# Refining a minibinder against an AsnC family regulator

The binder covers a surface where a helix of the target lies beside an exposed β-strand. The target is an AsnC family transcriptional regulator from Sphingomonadaceae, or possibly one domain of it. The binder, 74 residues long, rests its second helix against the target's helix and pairs its second strand with the target's strand.

Target sequence: MTKTDAVDLDRIDYRILRVLSSQGRSSDVAIGEEAGLSSNAVARRRRQMEESGVIAGYSADINLRRIGYGLLILVQIELASQSDRAIGEFEQAIQRCTAVSKCWFVSGDVDFLALVHVTSLEDYDETYRQELSILPNVAKIRSSFVLRRVLDRATPPSAIKY

Starting binder: MTLKEVLEEFFEEGGGKLELDVPKEEASDVLSIILSTYQDFLEKNDGKKLPLTIEEEFNEKKGRYKIYLDAYFN

Predicted complex (target, then binder):
């Protein structure tokens, strides 16, 4: 039971979201042409989704390779201790790691998974030394160098009904 | 053989698995040598990819760290 966090959306809402998921700067008019709605109807529904938090925000999708940050490292981290204090200290410290774009507390053999973006192997050497190896309570750090990005989506198509 | 020469041979042979057991205070320098040697290998081979995974184990006991390399030719 338990859909109190979910917002009920209709077919029209999903058509708007489908356009926005790939064309975030689309005007209400442009969305209306694609979704079969007046611009006023789009504006109203878009605003409602923004107010409810279904649309969490807007940002540019920055092509990091084009600005020199073409090297991506998948970093797996195991802590020496699983206490709440050790986890909390690590979580606070990794907030300060400027090369990290995402970090998750995960189930399994490791505790955290992070995405690290750098310009070169030399940059990774520096980043590792200055930011990663000094993280508190770490037992192991495993670096896997991403060879190619097979798929990169913010929203899985399966979440956009219809 | 020097560490760099060991690593050069490791990459030239198509990788595999390698474990290094080093004094804690030398671990940062060893990692730098691994990364620079890997970069040299990639440049010499026209950027042909050799997948590499590096794992550092920070065992505070005994004052030594372990570094594991796992690499293989695609």
């Amino acid at each position: 039971m338990t859909k109190t966090d979910a917002v009920d959306l209709d077919r029209i809402d999903y058509r708007i979201l489908r356009v926005l998921s790939s064309q975030g700067r689309s005007s209400d008019v442009a969305i209306g042409e694609e979704a079969g709605l007046s611009s006023n109807a789009v504006a109203r529904r878009r605003r409602q989704m923004e107010e409810s938090g279904v649309i969490a925000g807007y940002s540019a999708d920055i092509n990091l390779r084009r600005i020199g940050y073409g090297l991506l490292i998948l970093v797996q981290i195991e802590l020496a201790s699983q206490s709440d204090r050790a986890i909390g200290e690590f979580e606070q410290a990794i907030q300060r790691c400027t090369a990290v774009s995402k970090c998750w507390f995960v189930s399994g053999d490791v505790d955290f998974l992070a995405l690290v973006h750098v310009t070169s192997l030399e940059d990774y050497d520096e980043t590792y030394r200055q930011e990663l190896s000094i993280l508190p309570n770490v037992a192991k750090i495993r670096s896997s160098f991403v060879l190619r990005r097979v798929l990169d989506r913010a929203t899985p198509p399966s979440a956009i009904k219809y | 053989m020097t560490l760099k020469e060991v690593l050069e041979e490791f990459f030239e042979e198509g990788g595999g698995k390698l474990e290094l057991d080093v004094p804690k205070e030398e671990a940062s320098d060893v990692l730098s040598i691994i990364l620079s040697t890997y970069q040299d290998f990639l440049e010499k081979n026209d950027g042909k990819k050799l997948p590499l995974t590096i794992e550092e184990e920070f065992n505070e006991k005994k004052g030594r760290y372990k570094i594991y390399l796992d690499a293989y030719f695609n």

All structures and effects described here come from computer prediction, not from measurement. Each step mutates the binder and compares the result with the baseline, the best design up to that point.

## Step 1: E55S/E56N

On the binder's strand, Glu55 forms a salt bridge with target Arg142. Glu56 hydrogen-bonds to target Tyr128 and pairs through its backbone with Ile141.

The variant ranks far worse and is discarded. Asn56 keeps both hydrogen bonds, but Ser55 touches Arg142 without a charge to offer, and binder Phe58 loses part of its contact. The missing salt bridge is a plausible cause, though the two mutations cannot be separated.

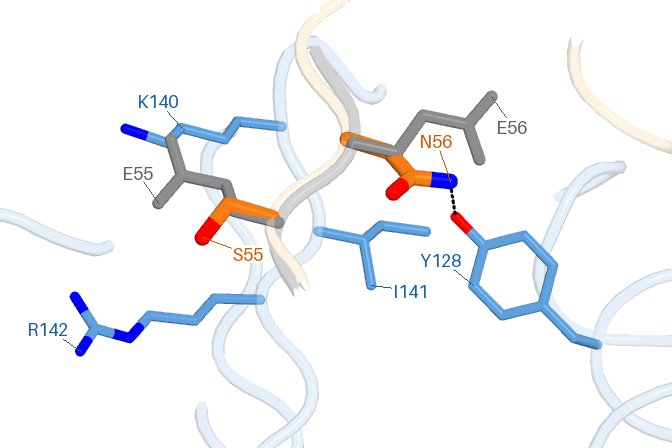
E56N and E55S beside target Tyr128, Lys140, Ile141 and Arg142, with old side chains gray, new ones orange and target residues blue. Each close-up shows one of several predicted models, with close polar atoms joined by dashes; a bond that most other predictions lack is treated as absent in the text.

## Step 2: S28F/L52F

Ser28, in the binder's helix, hydrogen-bonds to target Arg129. Leu52, on the strand, only grazes target residues Ser143 to Phe145.

Predicted affinity decreases, so the baseline stays. Phe28 trades the hydrogen bond for contact with Arg129 and Ser133, and Phe52 meets Phe145. Binder Thr53 shifts from Arg142 toward Ser144. The rigid rings may be awkward to accommodate despite the surface they add.

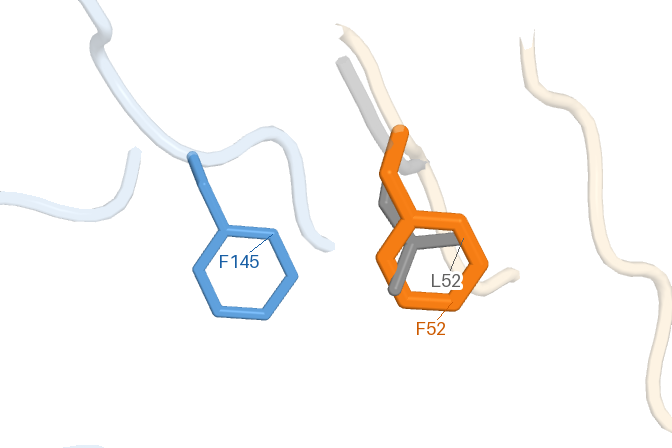
L52F beside target Phe145.

## Step 3: L35S/L52Q

Leu35 extends from the binder's helix to target Asp125 and Phe145, while Leu52 is at the fringe of the contact.

This design ranks far worse and is dropped. The model cannot place it reliably, so its contacts are unknown. Replacing two leucines with polar residues probably weakens hydrophobic packing, at the interface or within the binder itself.

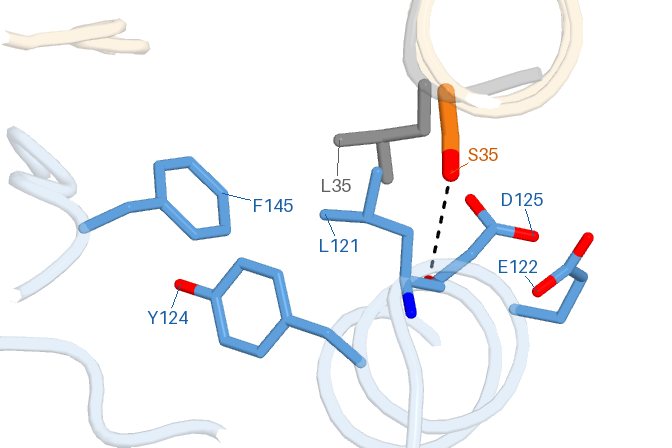
L35S with target Leu121, Glu122, Tyr124, Asp125 and Phe145.

## Step 4: E55R/F58M

Glu55 is the charged partner of target Arg142. Binder Phe58 lies across target Ser133 and Val138 to Ile141, with a backbone hydrogen bond to Ala139.

The modelled interface deteriorates, and neither mutation is kept. Arg55 puts a positive charge next to Arg142, a likely source of repulsion. Met58 keeps the backbone bond but lies against only Val138 and Ile141. A new salt bridge from binder Glu57 to target Lys140 does not appear to compensate.

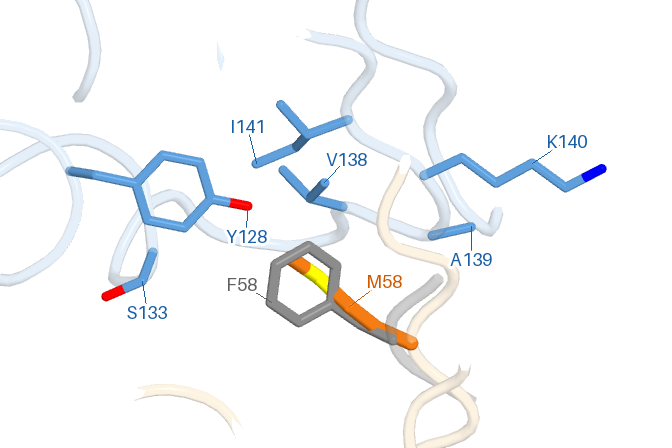
F58M among target Tyr128, Ser133 and Val138 to Ile141.

## Step 5: S28L/T53I

Both of these binder residues make hydrogen bonds, Ser28 to target Arg129 and Thr53 to target Ser144. Thr53 also leans on Arg142.

The variant is expected to be a stronger binder and becomes the baseline. Leu28 nestles against Tyr128 and Arg129 and hydrogen-bonds to the arginine through its backbone, while neighboring binder Asp29 gains a salt bridge to it. Ile53 gives up the Ser144 bond but stays against Arg142.

Arginine has a hydrocarbon stem that nonpolar side chains can cover, which may help at both positions. Leucine might also fit where the larger Phe28 did not, although the accompanying mutations differ.

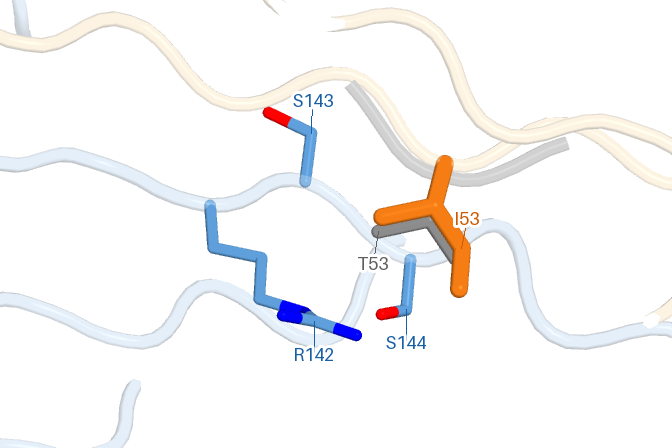
T53I beside target Arg142, Ser143 and Ser144.

## Step 6: Y38F/E57T

Tyr38, in the binder's helix, touches target Leu121, and Glu57 lies along target Lys140.

The pair ranks worse and is set aside. Phe38 and Thr57 keep the same partners, and binder Glu55 also reaches Lys140. The contacts do not explain the decline.

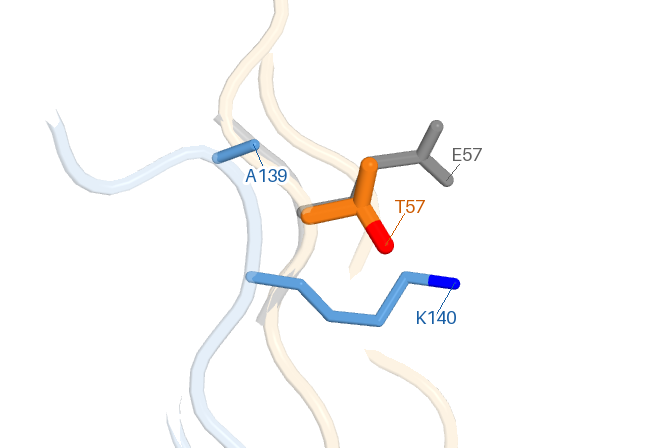
E57T near target Ala139 and Lys140.

## Step 7: L31M/E57S

Binder Leu31 rests against the ring of target Tyr128, and Glu57 against Lys140.

Predicted affinity is essentially unchanged, so the baseline stands. Met31 and Ser57 retain those contacts. Binder Phe58 loses much of its packing, while Leu52 and Glu56 gain some with target Phe145 and Tyr128, respectively. Methionine seems an adequate substitute for leucine here, and position 57 appears not to need a charge.

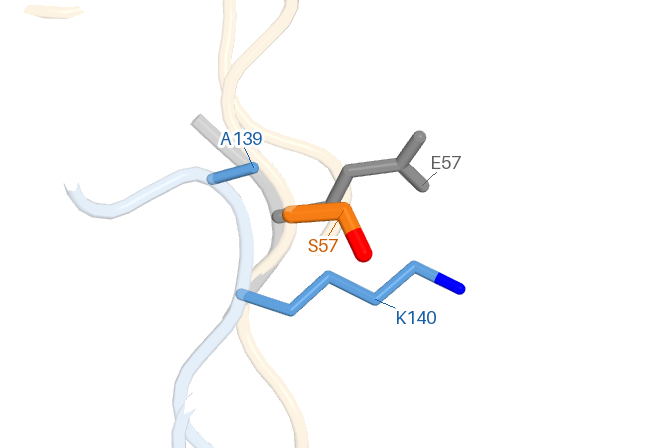
E57S near target Ala139 and Lys140.

## Step 8: E57Q/F58V

Glu57 touches target Lys140, and Phe58 spans target Val138 to Ile141.

The design ranks about the same and is not adopted. Gln57 stays by Lys140. The much smaller Val58 touches only Ala139 but preserves the backbone bond to it, and binder Leu28 and Glu56 gain a little contact. The phenylalanine's broad footprint may contribute less than it appears to.

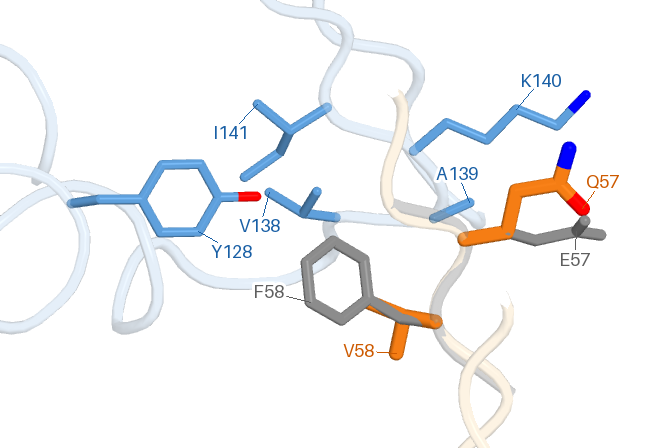
F58V and E57Q with target Tyr128 and Val138 to Ile141.

## Step 9: S32N/I54V

In the baseline, binder Ser32 hydrogen-bonds to both Asp125 and Arg129 on the target's helix. Ile54 pairs with the backbone of target Ser143 and contacts Phe145.

Predicted affinity decreases sharply, and the baseline is retained. Asn32 bonds to Asp125 but no longer to Arg129. Val54 keeps its partners with a shorter side chain, and binder Leu35 loses touch with target Tyr124. Such a large cost from modest substitutions suggests a close fit, which either mutation could disturb.

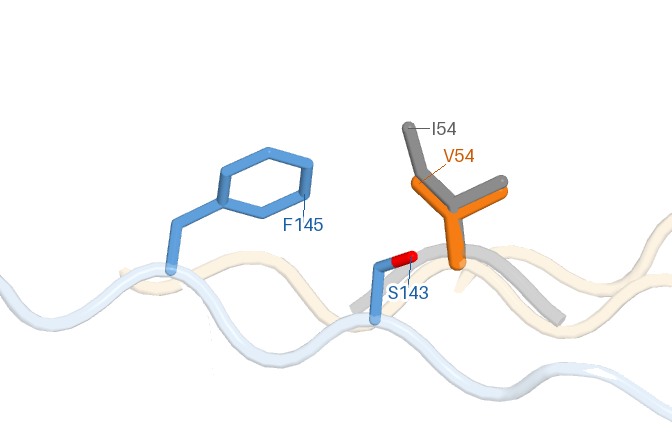
I54V beside target Ser143 and Phe145.

## Step 10: L35G/E55P

Binder Leu35 now contacts target Tyr124 and Asp125, and Glu55 still pairs with Arg142.

This variant is expected to be a much weaker binder and is rejected. No dependable arrangement of the complex emerges. Glycine removes the leucine side chain and tends to destabilize helices, while proline removes the negative charge and suits strands poorly. Either could account for the loss.

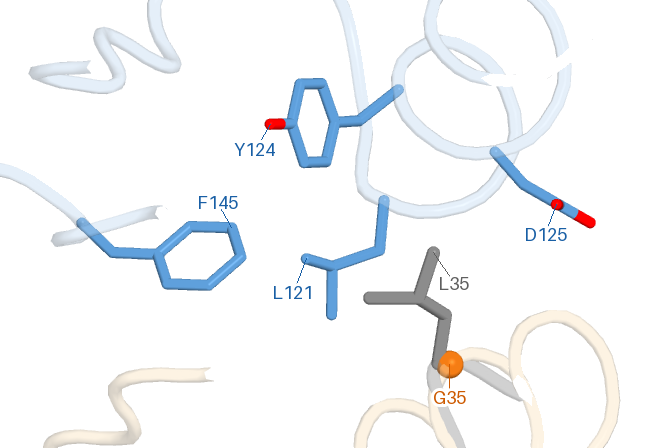
L35G, with the variant laid onto the earlier design's pose, near target Leu121, Tyr124, Asp125 and Phe145.

## Step 11: L31H/K49I

Leu31 contacts target Tyr128. Lys49, in a binder loop, makes only glancing contact with target Leu147 in the current baseline.

The modelled interface improves, and both mutations are carried forward. His31 keeps the Tyr128 contact and adds a hydrogen bond to target Asp125, which the earlier methionine did not. Ile49 settles against Leu147. Each seems well matched to its surroundings: a polar ring beside a tyrosine and a carboxylate, and a nonpolar side chain beside a leucine. Their separate contributions are unknown.

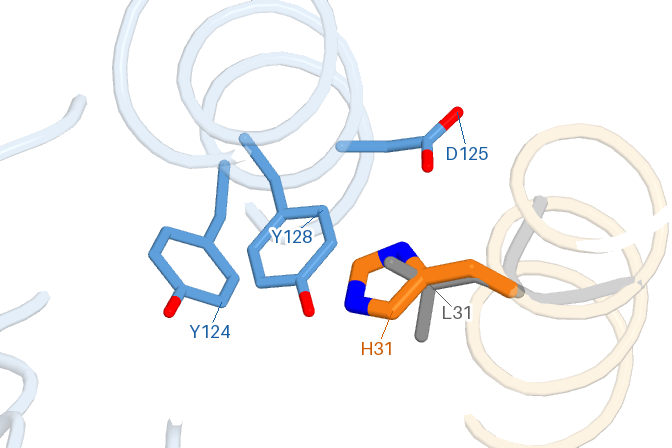
L31H beside target Tyr124, Asp125 and Tyr128.

## Step 12: P51G/E56I

Binder Pro51 touches target Leu147. Glu56 hydrogen-bonds to target Tyr128 and to the backbone of Ile141.

The ranking hardly moves, and the baseline remains. Gly51 nearly loses Leu147, but binder Leu52 gains a backbone bond to target Phe145, extending the strand pairing. Ile56 keeps its backbone bond and meets Tyr128 through nonpolar contact. The hydrogen bond to that tyrosine therefore seems replaceable, at least in this combination.

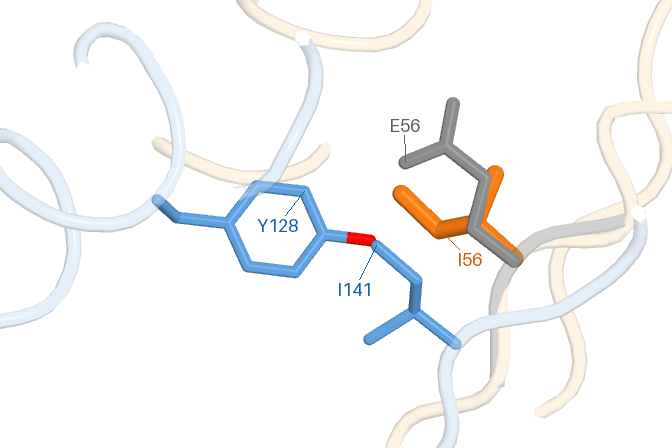
E56I beside target Tyr128 and Ile141.

## Step 13: P51L/F58Y

Pro51 sits against target Leu147, and Phe58 covers target Val138 to Ile141.

A weaker binder is predicted, so both mutations are dropped. Leu51 still touches Leu147, whereas Tyr58 keeps only the backbone bond to Ala139. Lost packing is an incomplete explanation, since Val58 gave up much of it without an evident net cost. The added hydroxyl may fit poorly, or leucine may not suit the loop.

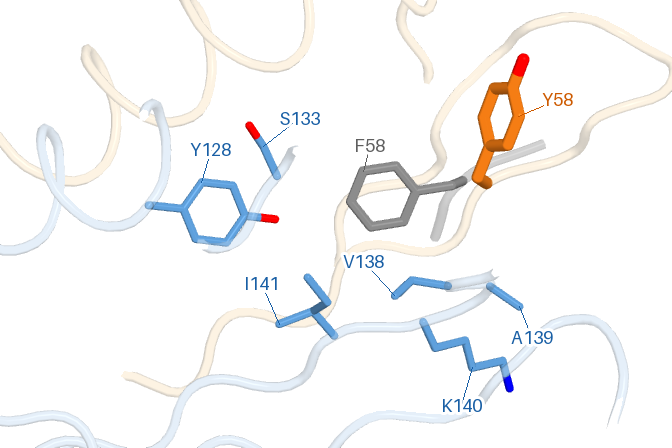
F58Y among target Tyr128, Ser133 and Val138 to Ile141.

## Step 14: Y38Q/E56Y

Binder Tyr38 contacts target Leu121, and Glu56 bonds to target Tyr128 and Ile141.

The result ranks worse and is not kept. Gln38 remains by Leu121. Tyr56 holds its backbone bond and lies against Tyr128, but binder His31 loses its hydrogen bond to Asp125, and Phe58 loses some contact. A ring at position 56 may crowd a space that accepts isoleucine. Alternatively, Tyr38 may matter, since both variants replacing it rank worse.

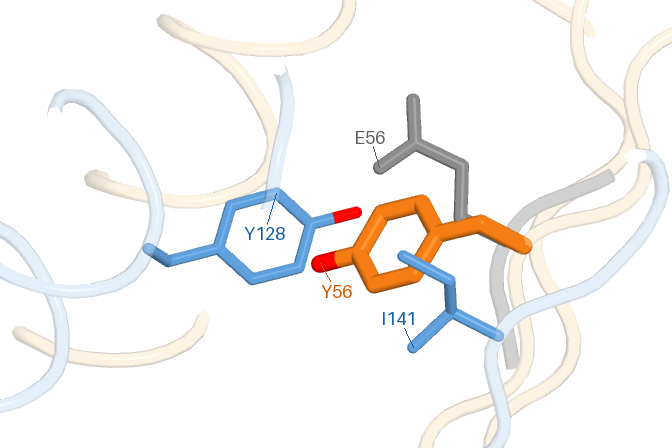
E56Y beside target Tyr128 and Ile141.

## Step 15: L7V/P51G

Leu7, in the binder's first helix, has no consistent contact with the target. Pro51 touches target Leu147.

Predicted affinity holds level, leaving the baseline in place. Val7 likewise makes no lasting contact, and binder Phe58 loses some packing. As in step 12, Gly51 scarcely reaches Leu147 while binder Leu52 gains a backbone bond to Phe145. The recurrence suggests that glycine trades side-chain contact for strand pairing at roughly equal value.

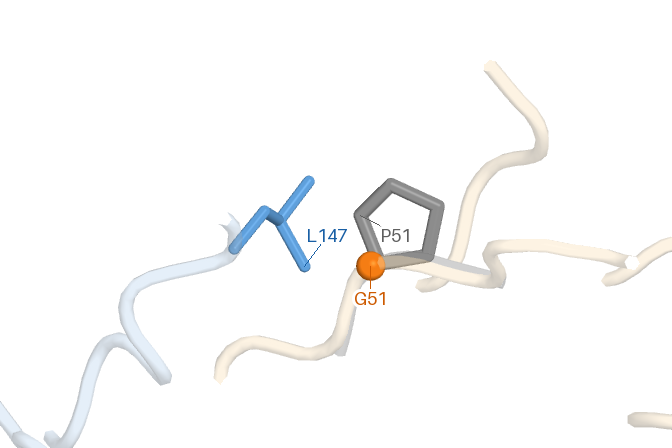
P51G near target Leu147.

## Step 16: E57M/F58L

Glu57 lies beside target Lys140, with Phe58 across target Val138 to Ile141.

The modelled interface is neither better nor worse, and the mutations are left out. Met57 contacts Lys140, which also gains a salt bridge from binder Glu55. Leu58 touches Val138 and Ile141 and bonds to Ala139, just as Met58 did in step 4. That resemblance points toward E55R as the cause of the earlier decline, without proving it.

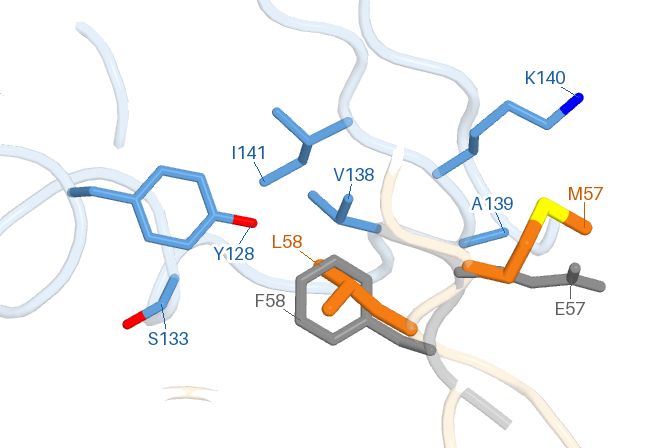
F58L and E57M with target Tyr128, Ser133 and Val138 to Ile141.

## The resulting design

The best design is the one from step 11, carrying S28L/L31H/K49I/T53I. It ranks better than the starting binder, and its interface is predicted with confidence.

Final binder: MTLKEVLEEFFEEGGGKLELDVPKEEALDVHSIILSTYQDFLEKNDGKILPLIIEEEFNEKKGRYKIYLDAYFN

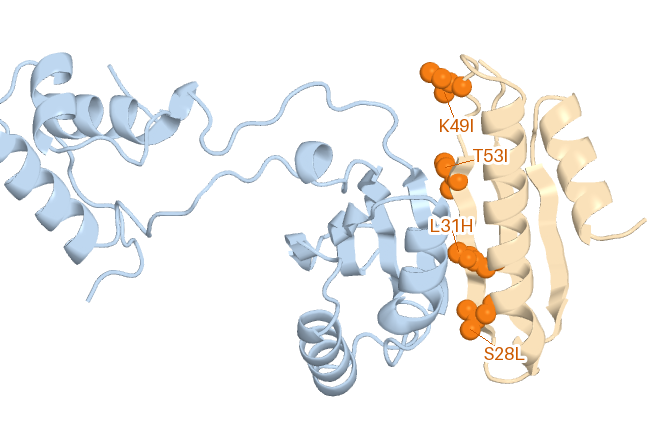
The whole final complex, with the target pale blue, the binder pale orange and side chains that differ from the start as orange spheres.

## What the predictions favor for this target

Because the mutations come in pairs, preferences at single positions are inferences. Against the target's helix, the predictions favor a binder with leucine at 28 to cover Tyr128 and Arg129, aspartate at 29 to pair with Arg129, and histidine at 31 to meet both Tyr128 and Asp125. They also favor keeping the small, hydrogen-bonding Ser32, the hydrophobic Leu35 and Tyr38 against target Leu121.

Along the target's strand, the favored design pairs the backbones of binder residues 54, 56 and 58 with Ser143, Ile141 and Ala139. Its side chains supply a negative charge at 55 for Arg142, with isoleucines at 53, 54 and 49 against Arg142, Phe145 and Leu147, respectively. There is some latitude elsewhere: glycine at 51, isoleucine at 56, serine, glutamine or methionine at 57, and valine or leucine at 58 all appear in variants that rank level with their baseline.

The predictions argue most strongly against small or polar replacements for Leu35, loss of Glu55, and the S32N/I54V combination. They also discourage replacing Tyr38, introducing aromatic rings at 28, 52 or 56, and combining Leu51 with Tyr58.